# Designing a minibinder for a Streptomyces monooxygenase

The target was an antibiotic biosynthesis monooxygenase from the Streptomyces violaceusniger group.

Target sequence: MILRSWSARAPIGNTAAFLDTFKSSILPHMEGFPGYRGCYLLRREEDDQVHIQVLSLWNSPAAVEGFAGTDALTAVVSPAVADLMTDYDTEVRHETVVLDTVTGHDEDPATPKQEDPS

Starting binder sequence: HRSRRAREEEERLERIAERATAQAEREAEERGFSEEEREAFGMKVQFIVFRFIFLQDFDAIERQIERWRERGVPDRRVEALRRLVERLKRLARQ

Predicted starting complex, target first:
Amino acid sequence: MILRSWSARAPIGNTAAFLDTFKSSILPHMEGFPGYRGCYLLRREEDDQVHIQVLSLWNSPAAVEGFAGTDALTAVVSPAVADLMTDYDTEVRHETVVLDTVTGHDEDPATPKQEDPS
Amino acid sequence: HRSRRAREEEERLERIAERATAQAEREAEERGFSEEEREAFGMKVQFIVFRFIFLQDFDAIERQIERWRERGVPDRRVEALRRLVERLKRLARQ
């Protein structure tokens, strides 16, 4: 499984517009690619800026290439998103996921747990 | 404002892409693409449509189609993808 990491900074006043664009437009199309497993959209405020990170998960290098193209480390950034940012990654990072206790749970129907007699 | 115009254009392009995708899929079936060929074709259609809607960069799309041809995608599938791109260009100008 591959984690694809993209980061940006936006003026705090542009955060709502980015979140709306991502959730209502970009994400529904990204979810349609075979081998997409999910994502995290992260934020951290610093003064008048917000650091934004999108972490997307993909079944394989081939799956992420289907989304990102053969030049797979080039960021895919629309004009609408670029216009909202102070700066953003033009190249992303890919990491091999060696342990996933969050998104891999759907394929593990019998996770052991202690019963609470309360 | 420029980002509002960009979002409105994306919505217009999304509607165009839905029509063009449906037509490209019908044409692939009519030309006798197998189910596996249609699946492989559909994945590349998604790539093109995503870039059409969000990047609006036909030169980059056409370069990627050429890379697929160079890596062995059959000519009839390449031709179908190029017809999709020409349809997208035509509809976007309307």

Every structure and binding outcome here was computed, not measured.

Round 1. M43R/F47T changed two residues on the binder's second helix: Met43, which rested on target Pro34, and Phe47, which lay against target Gly69. The variant was predicted to be a far weaker hit than its parent, the starting design, and was dropped. It could not be placed reliably on the target, perhaps because charged and polar side chains suited these nonpolar contacts poorly.

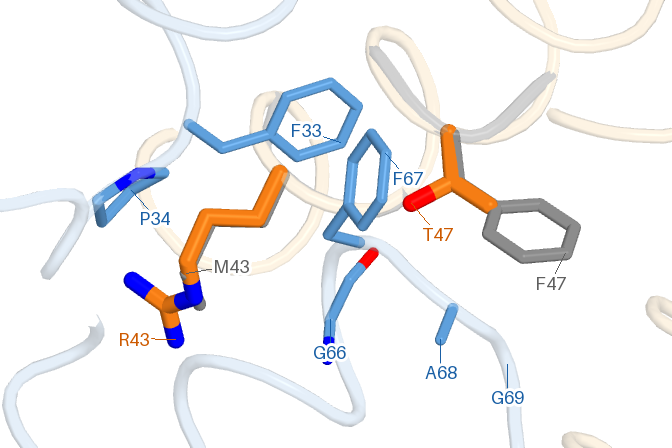
M43R/F47T overlaid on the parent's pose near target Pro34 and Gly69, with old side chains gray, new ones orange and target residues blue. Throughout, dashed lines are the polar contacts of just the one model drawn; a bond that most other predictions lack is treated as absent in the text.

Round 2. R2N/A6N altered the first helix, where Arg2 met target Asp83 and Ala6 met target Ala80. One would expect this variant to bind about as tightly as the parent, which was retained. Asn2 had no lasting partner, while Asn6 kept the Ala80 contact and hydrogen-bonded to Asp83. The loss and gain may have canceled out.

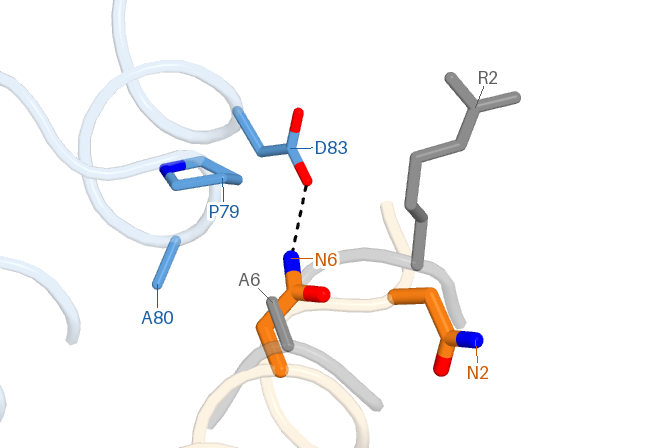
R2N/A6N beside target Pro79, Ala80 and Asp83.

Round 3. F50W/R51M/F54L reworked the second helix. Phe50 had nestled among target His29, Phe33, Phe67 and Val76, Arg51 had hydrogen-bonded to the target backbone at Phe67 and Ala68, and Phe54 had covered target Ser25, Ile26 and His29. The modeled complex appeared far less stable than the parent's, and the changes were discarded. No dependable binding mode emerged. Methionine cannot donate arginine's side-chain hydrogen bonds, though reshaping either neighbor could also have spoiled the fit.

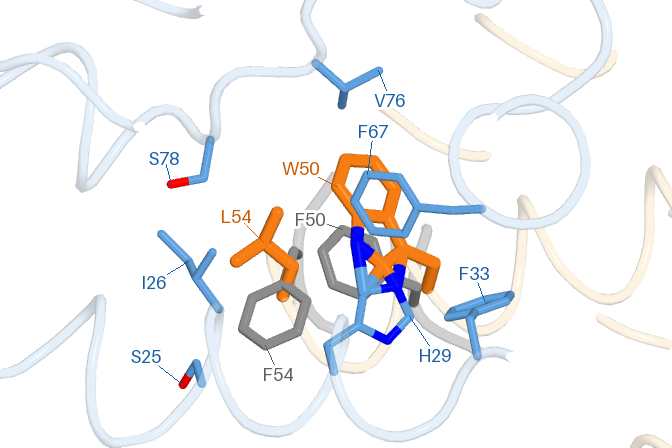
F50W and F54L among target Ile26, His29, Phe33 and Phe67.

Round 4. E10L/Q46W/F54Q again replaced Phe54, along with first-helix Glu10, which grazed the target around Ser25 and Ser78, and second-helix Gln46, which touched target Phe33 and hydrogen-bonded to the backbone of neighboring Gly32. The trio was predicted to hinder binding severely and was rejected. The binder's position became uncertain, possibly because it gave up both a hydrophobic ring and a well-placed amide.

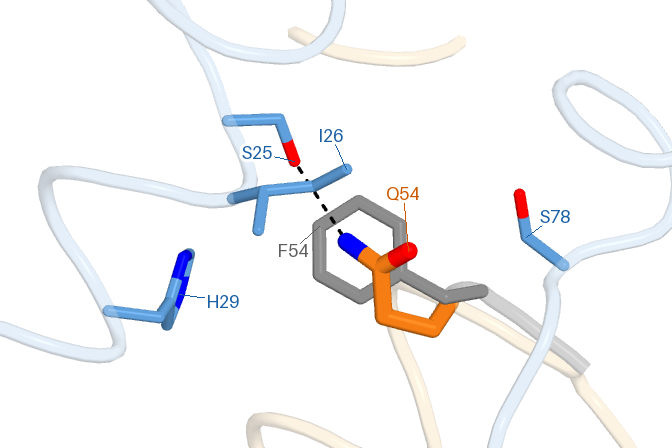
F54Q beside target Ser25, Ile26, His29 and Ser78.

Round 5. R38L/R71E replaced second-helix Arg38, which had no regular target partner, and third-helix Arg71, which brushed target Glu65 and Thr70. The prediction was a hit comparable to the parent, so the parent stayed. Glu71 still skimmed Thr70, and binder Arg7 gained a hydrogen bond to target Ser24. Both substituted sites were probably too peripheral for their charges to matter much.

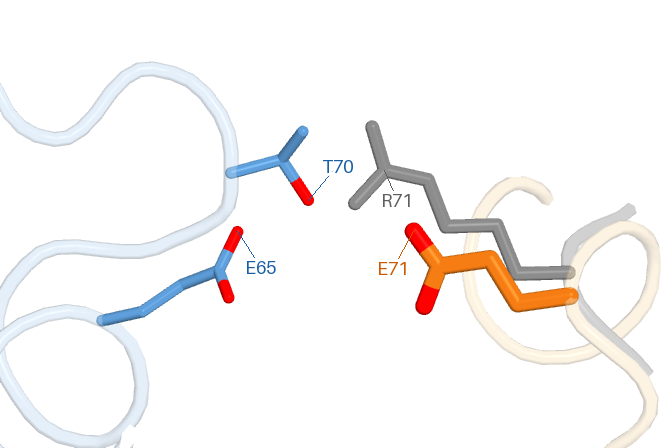
R71E near target Glu65 and Thr70.

Round 6. S3T/M43A changed first-helix Ser3, in faint contact with target Asp83 and Leu84, and Met43, which leaned on target Pro34. One would expect this variant to bind more tightly than the parent, and it became the new parent. Neither new residue held a steady target contact, and binder Leu55 lost touch with target Val76, so the contacts did not explain the gain.

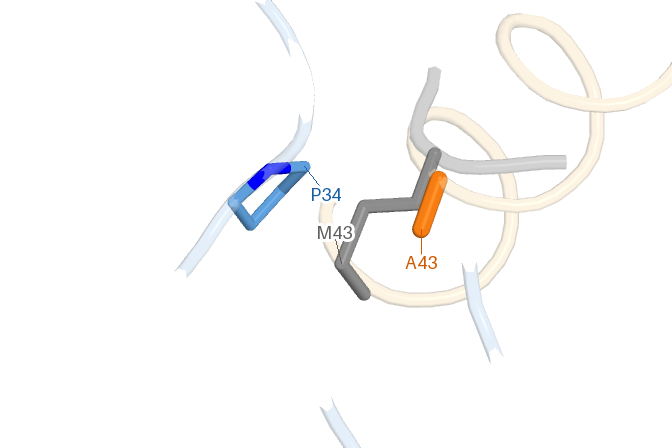
M43A next to target Pro34.

Round 7. F50I/P74R replaced Phe50, then surrounded by target Ile26, His29, Phe33, Phe67 and Val76, and Pro74, a loop residue that grazed target Ser118. The computed complex appeared much less stable than the parent's, and the pair was dropped. Ile50 no longer reached Ile26 or Val76, Arg74 found no lasting partner, and binder Gln46 lost its bond to target Gly32. The shorter, branched isoleucine probably underfilled the site.

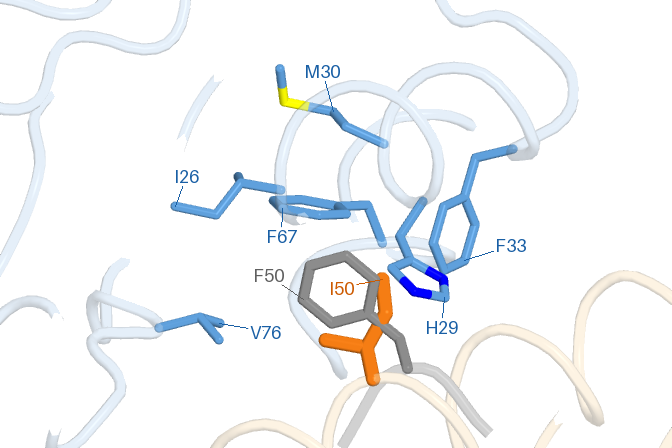
F50I among target Ile26, His29, Phe33, Phe67 and Val76.

Round 8. R51M/I53A altered the second helix, where Arg51 bonded to the backbone of target Phe67 and touched target Val76, and Ile53 lay against target His29. The pair was predicted to hinder binding greatly and was set aside. With no trustworthy placement to inspect, losing the hydrogen bond and trimming the hydrophobic cover on His29 were both plausible causes.

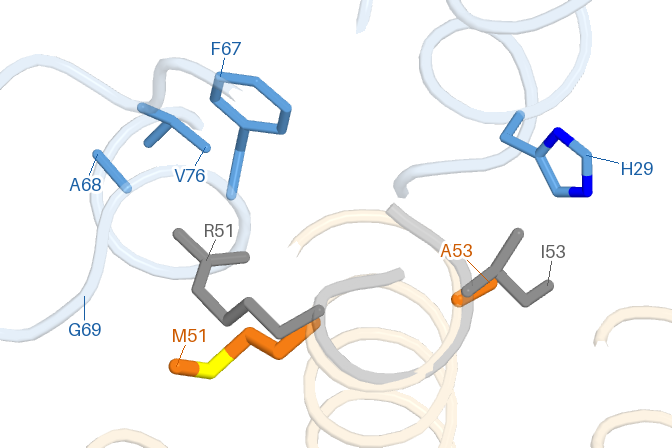
R51M/I53A overlaid on the parent's pose near target His29, Phe67 and Val76.

Round 9. F54W/W68Y changed Phe54, which sat on target Ser25, Ile26 and His29, and third-helix Trp68, which made no consistent target contact. This binder was predicted to be a much weaker hit than the parent and was not kept. Its orientation was unresolved. Tryptophan may have been the wrong shape for position 54, or the change at 68 may have disturbed the binder's own packing.

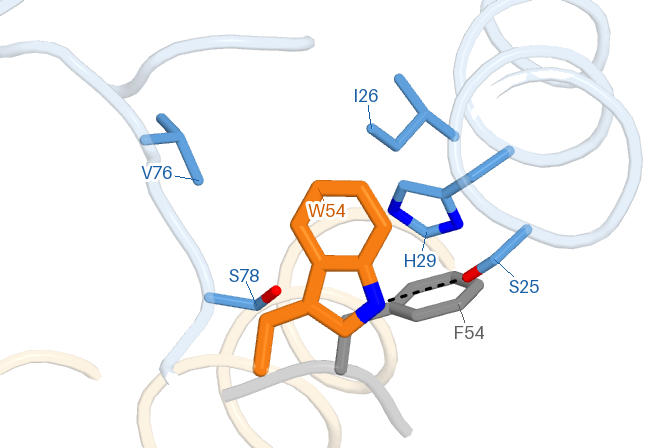
F54W beside target Ser25, Ile26 and His29.

Round 10. E14R/F54Y replaced two residues that both touched target His29: Glu14 on the first helix and Phe54 on the second. One would expect far weaker binding than with the parent, which stayed. The model offered no firm arrangement. Tyrosine adds only a hydroxyl, which can be costly to bury, but the charge reversal beside His29 could equally have been responsible.

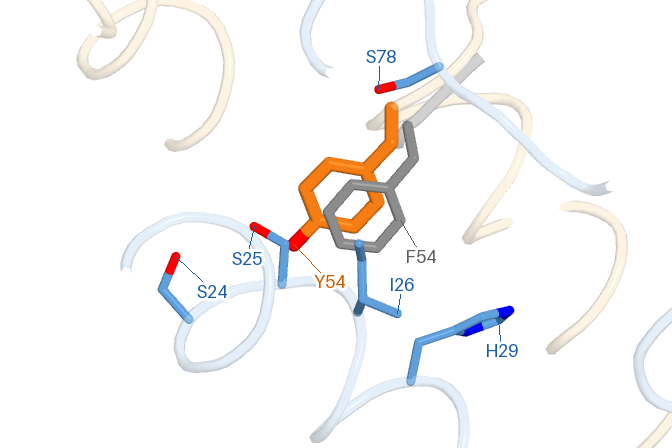
F54Y near target Ser25, Ile26, His29 and Ser78.

Round 11. F50M/W68F/R77E changed Phe50 in its largely aromatic target site, Trp68, which lacked a steady target partner, and fourth-helix Arg77, which hydrogen-bonded to the backbone of target Ser118. The predicted complex appeared far less stable than the parent's, and the set was discarded. New contacts could not be assigned reliably. Flexible methionine may have been a poor stand-in for a flat ring, although its effect was not isolated.

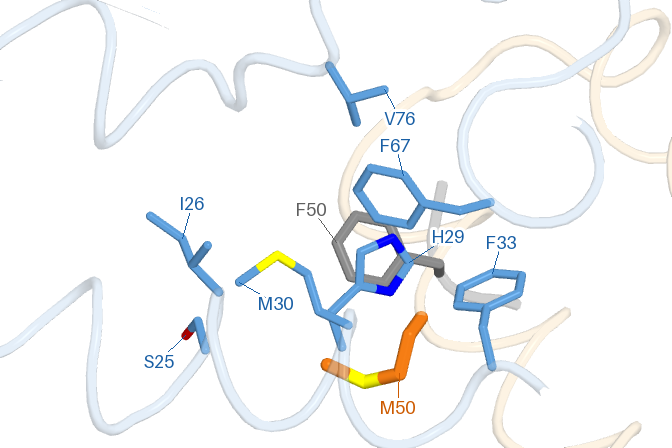
F50M among target His29, Phe33, Phe67 and Val76.

Round 12. R2N/A6H returned to the first helix, where Arg2 now only brushed target Asp20, Thr21 and Ser25, and Ala6 had no persistent contact. The pair was predicted to help binding and was carried forward. His6 settled against target Pro79 and Ala80 and hydrogen-bonded to target Asp83, which Asn2 grazed. Since R2N also featured in the neutral second round, histidine's blend of ring packing and hydrogen bonding was the likelier contributor, though the parents differed.

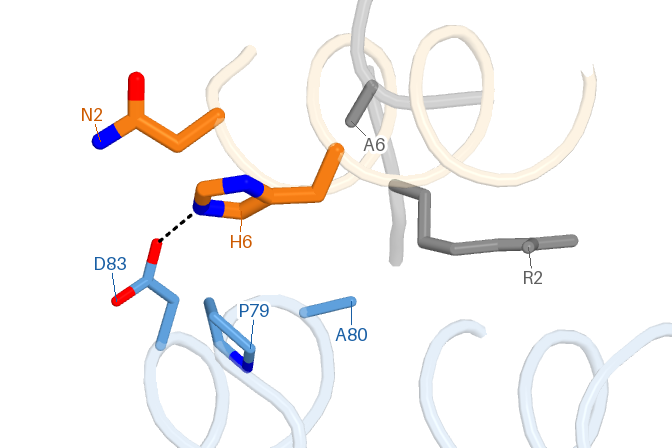
R2N/A6H near target Pro79, Ala80 and Asp83, with the old binder overlaid on the new pose.

Round 13. E14I/F54N/Q64K replaced Glu14, now hydrogen-bonded to target His29, Phe54, which covered that same histidine, and third-helix Gln64, which bonded to the backbone and side chain of target Thr70. The variant was computed to be a far weaker hit than the parent and was rejected. It had no convincing docked position, plausibly because hydrogen bonds and a hydrophobic anchor were removed together.

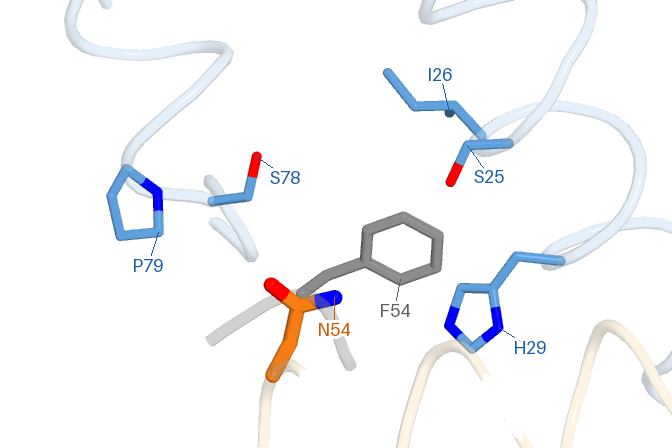
F54N beside target Ser25, Ile26 and His29.

Round 14. R31L/R51H/A60K changed Arg51, which hydrogen-bonded to the target backbone at Phe67 and Ala68, plus first-helix Arg31 and third-helix Ala60, neither in regular contact. One would expect this variant to bind more tightly than the parent, which it replaced. His51 touched the target only lightly, but Lys60 bonded to the Ala68 backbone, and binder Gln64 and Arg67 gained packing against target Gly69 and Thr70, respectively. Lysine's long reach may have taken over part of arginine's job while drawing in the third helix.

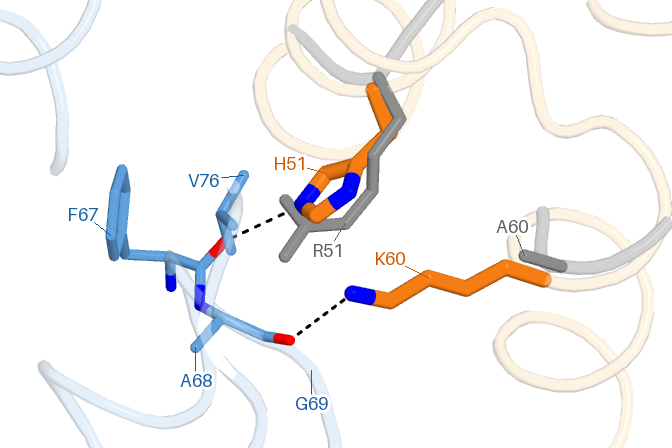
R51H and A60K near target Phe67, Ala68, Gly69 and Val76.

Round 15. E14L/F50L put leucines in place of Glu14, bonded to target His29, and Phe50, lodged among target His29, Phe33, Phe67 and Val76. The pair was predicted to hinder binding sharply and was dropped. Leu14 made no lasting contact, and Leu50 met only target Gly32 and Phe33. Losing both holds on His29 probably contributed.

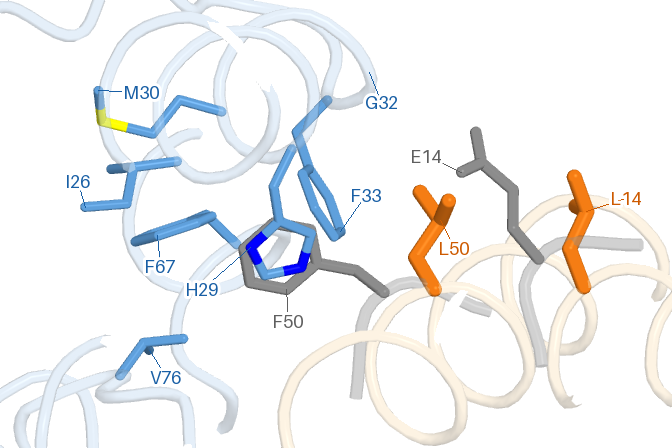
E14L/F50L among target His29, Gly32, Phe33, Phe67 and Val76.

Round 16. F50L/L55W changed Phe50 in that same site and second-helix Leu55, which rested on target Val76 and Val77. The prediction was a much weaker hit than the parent, which was retained. Trp55 kept both valines, reached target Pro79 and bonded to the Val77 backbone, but Leu50 lost Val76, and binder Glu14, Phe47 and Phe54 each shed packing. The added contacts apparently could not offset a looser central fit.

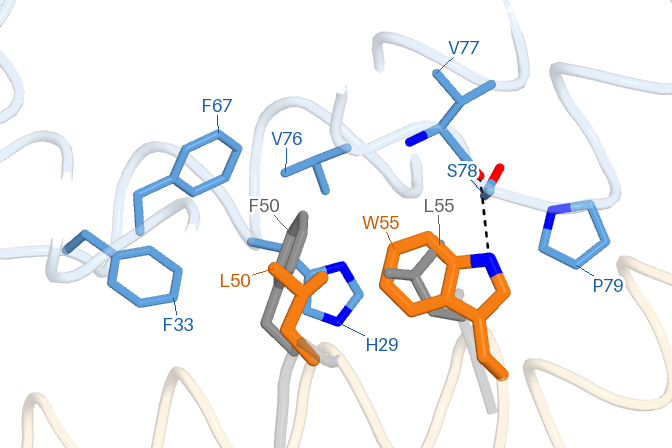
F50L/L55W near target Phe33, Phe67, Val76, Val77 and Pro79.

Round 17. E10A/H51S shortened two lightly engaged residues: Glu10, near target Ser25, Ser78 and Ala80, and His51, near target Phe67, Ala68 and Val76. The modeled complex appeared far less stable than the parent's, and the pair was discarded. No reliable placement emerged, and the faint original contacts did not account for so large a loss.

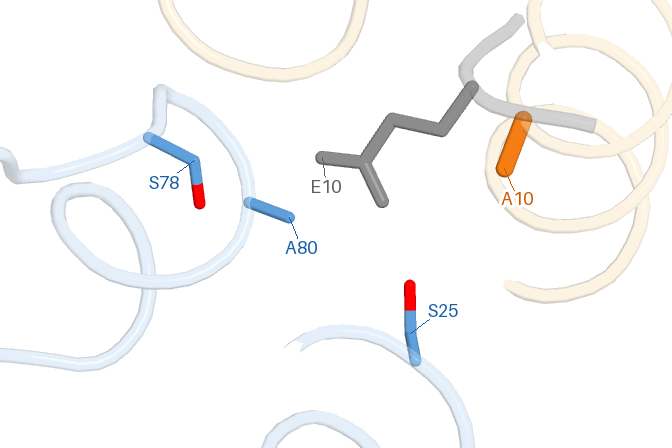
E10A overlaid on the parent's pose near target Ser25, Ser78 and Ala80.

The best design came from round 14 and carried R2N/S3T/A6H/R31L/M43A/R51H/A60K. It was predicted to bind far better than the start, with a confidently modeled interface.

Final binder sequence: HNTRRHREEEERLERIAERATAQAEREAEELGFSEEEREAFGAKVQFIVFHFIFLQDFDKIERQIERWRERGVPDRRVEALRRLVERLKRLARQ

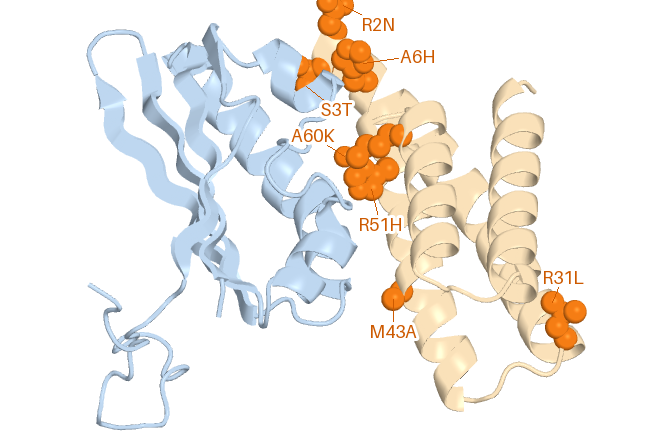
The final complex, with the target pale blue, the binder pale orange and side chains that differ from the start as orange spheres.

The predictions favored a hydrophobic center on the binder's second helix: Phe50 against target His29, Phe33, Phe67 and Val76, and Phe54 against target Ser25, Ile26 and His29, flanked by binder Phe47 and Leu55. Around it they favored hydrogen-bonding side chains, with binder His6, Glu14, Gln46, Lys60 and Gln64 reaching target Asp83, His29, Gly32, Ala68 and Thr70, respectively. Binder Arg7 and Arg71 added salt bridges to target Asp20 and Glu65, although Arg71 had seemed dispensable earlier.

The clearest thing to avoid was replacing binder Phe50 or Phe54. Every such variant was predicted to bind far worse, whether the new side chain was larger, smaller or more polar, though each carried other substitutions too. Shrinking binder Glu10 and His51 together was also disfavored. The predicted gains came from keeping the central phenylalanines and adjusting the edges around them.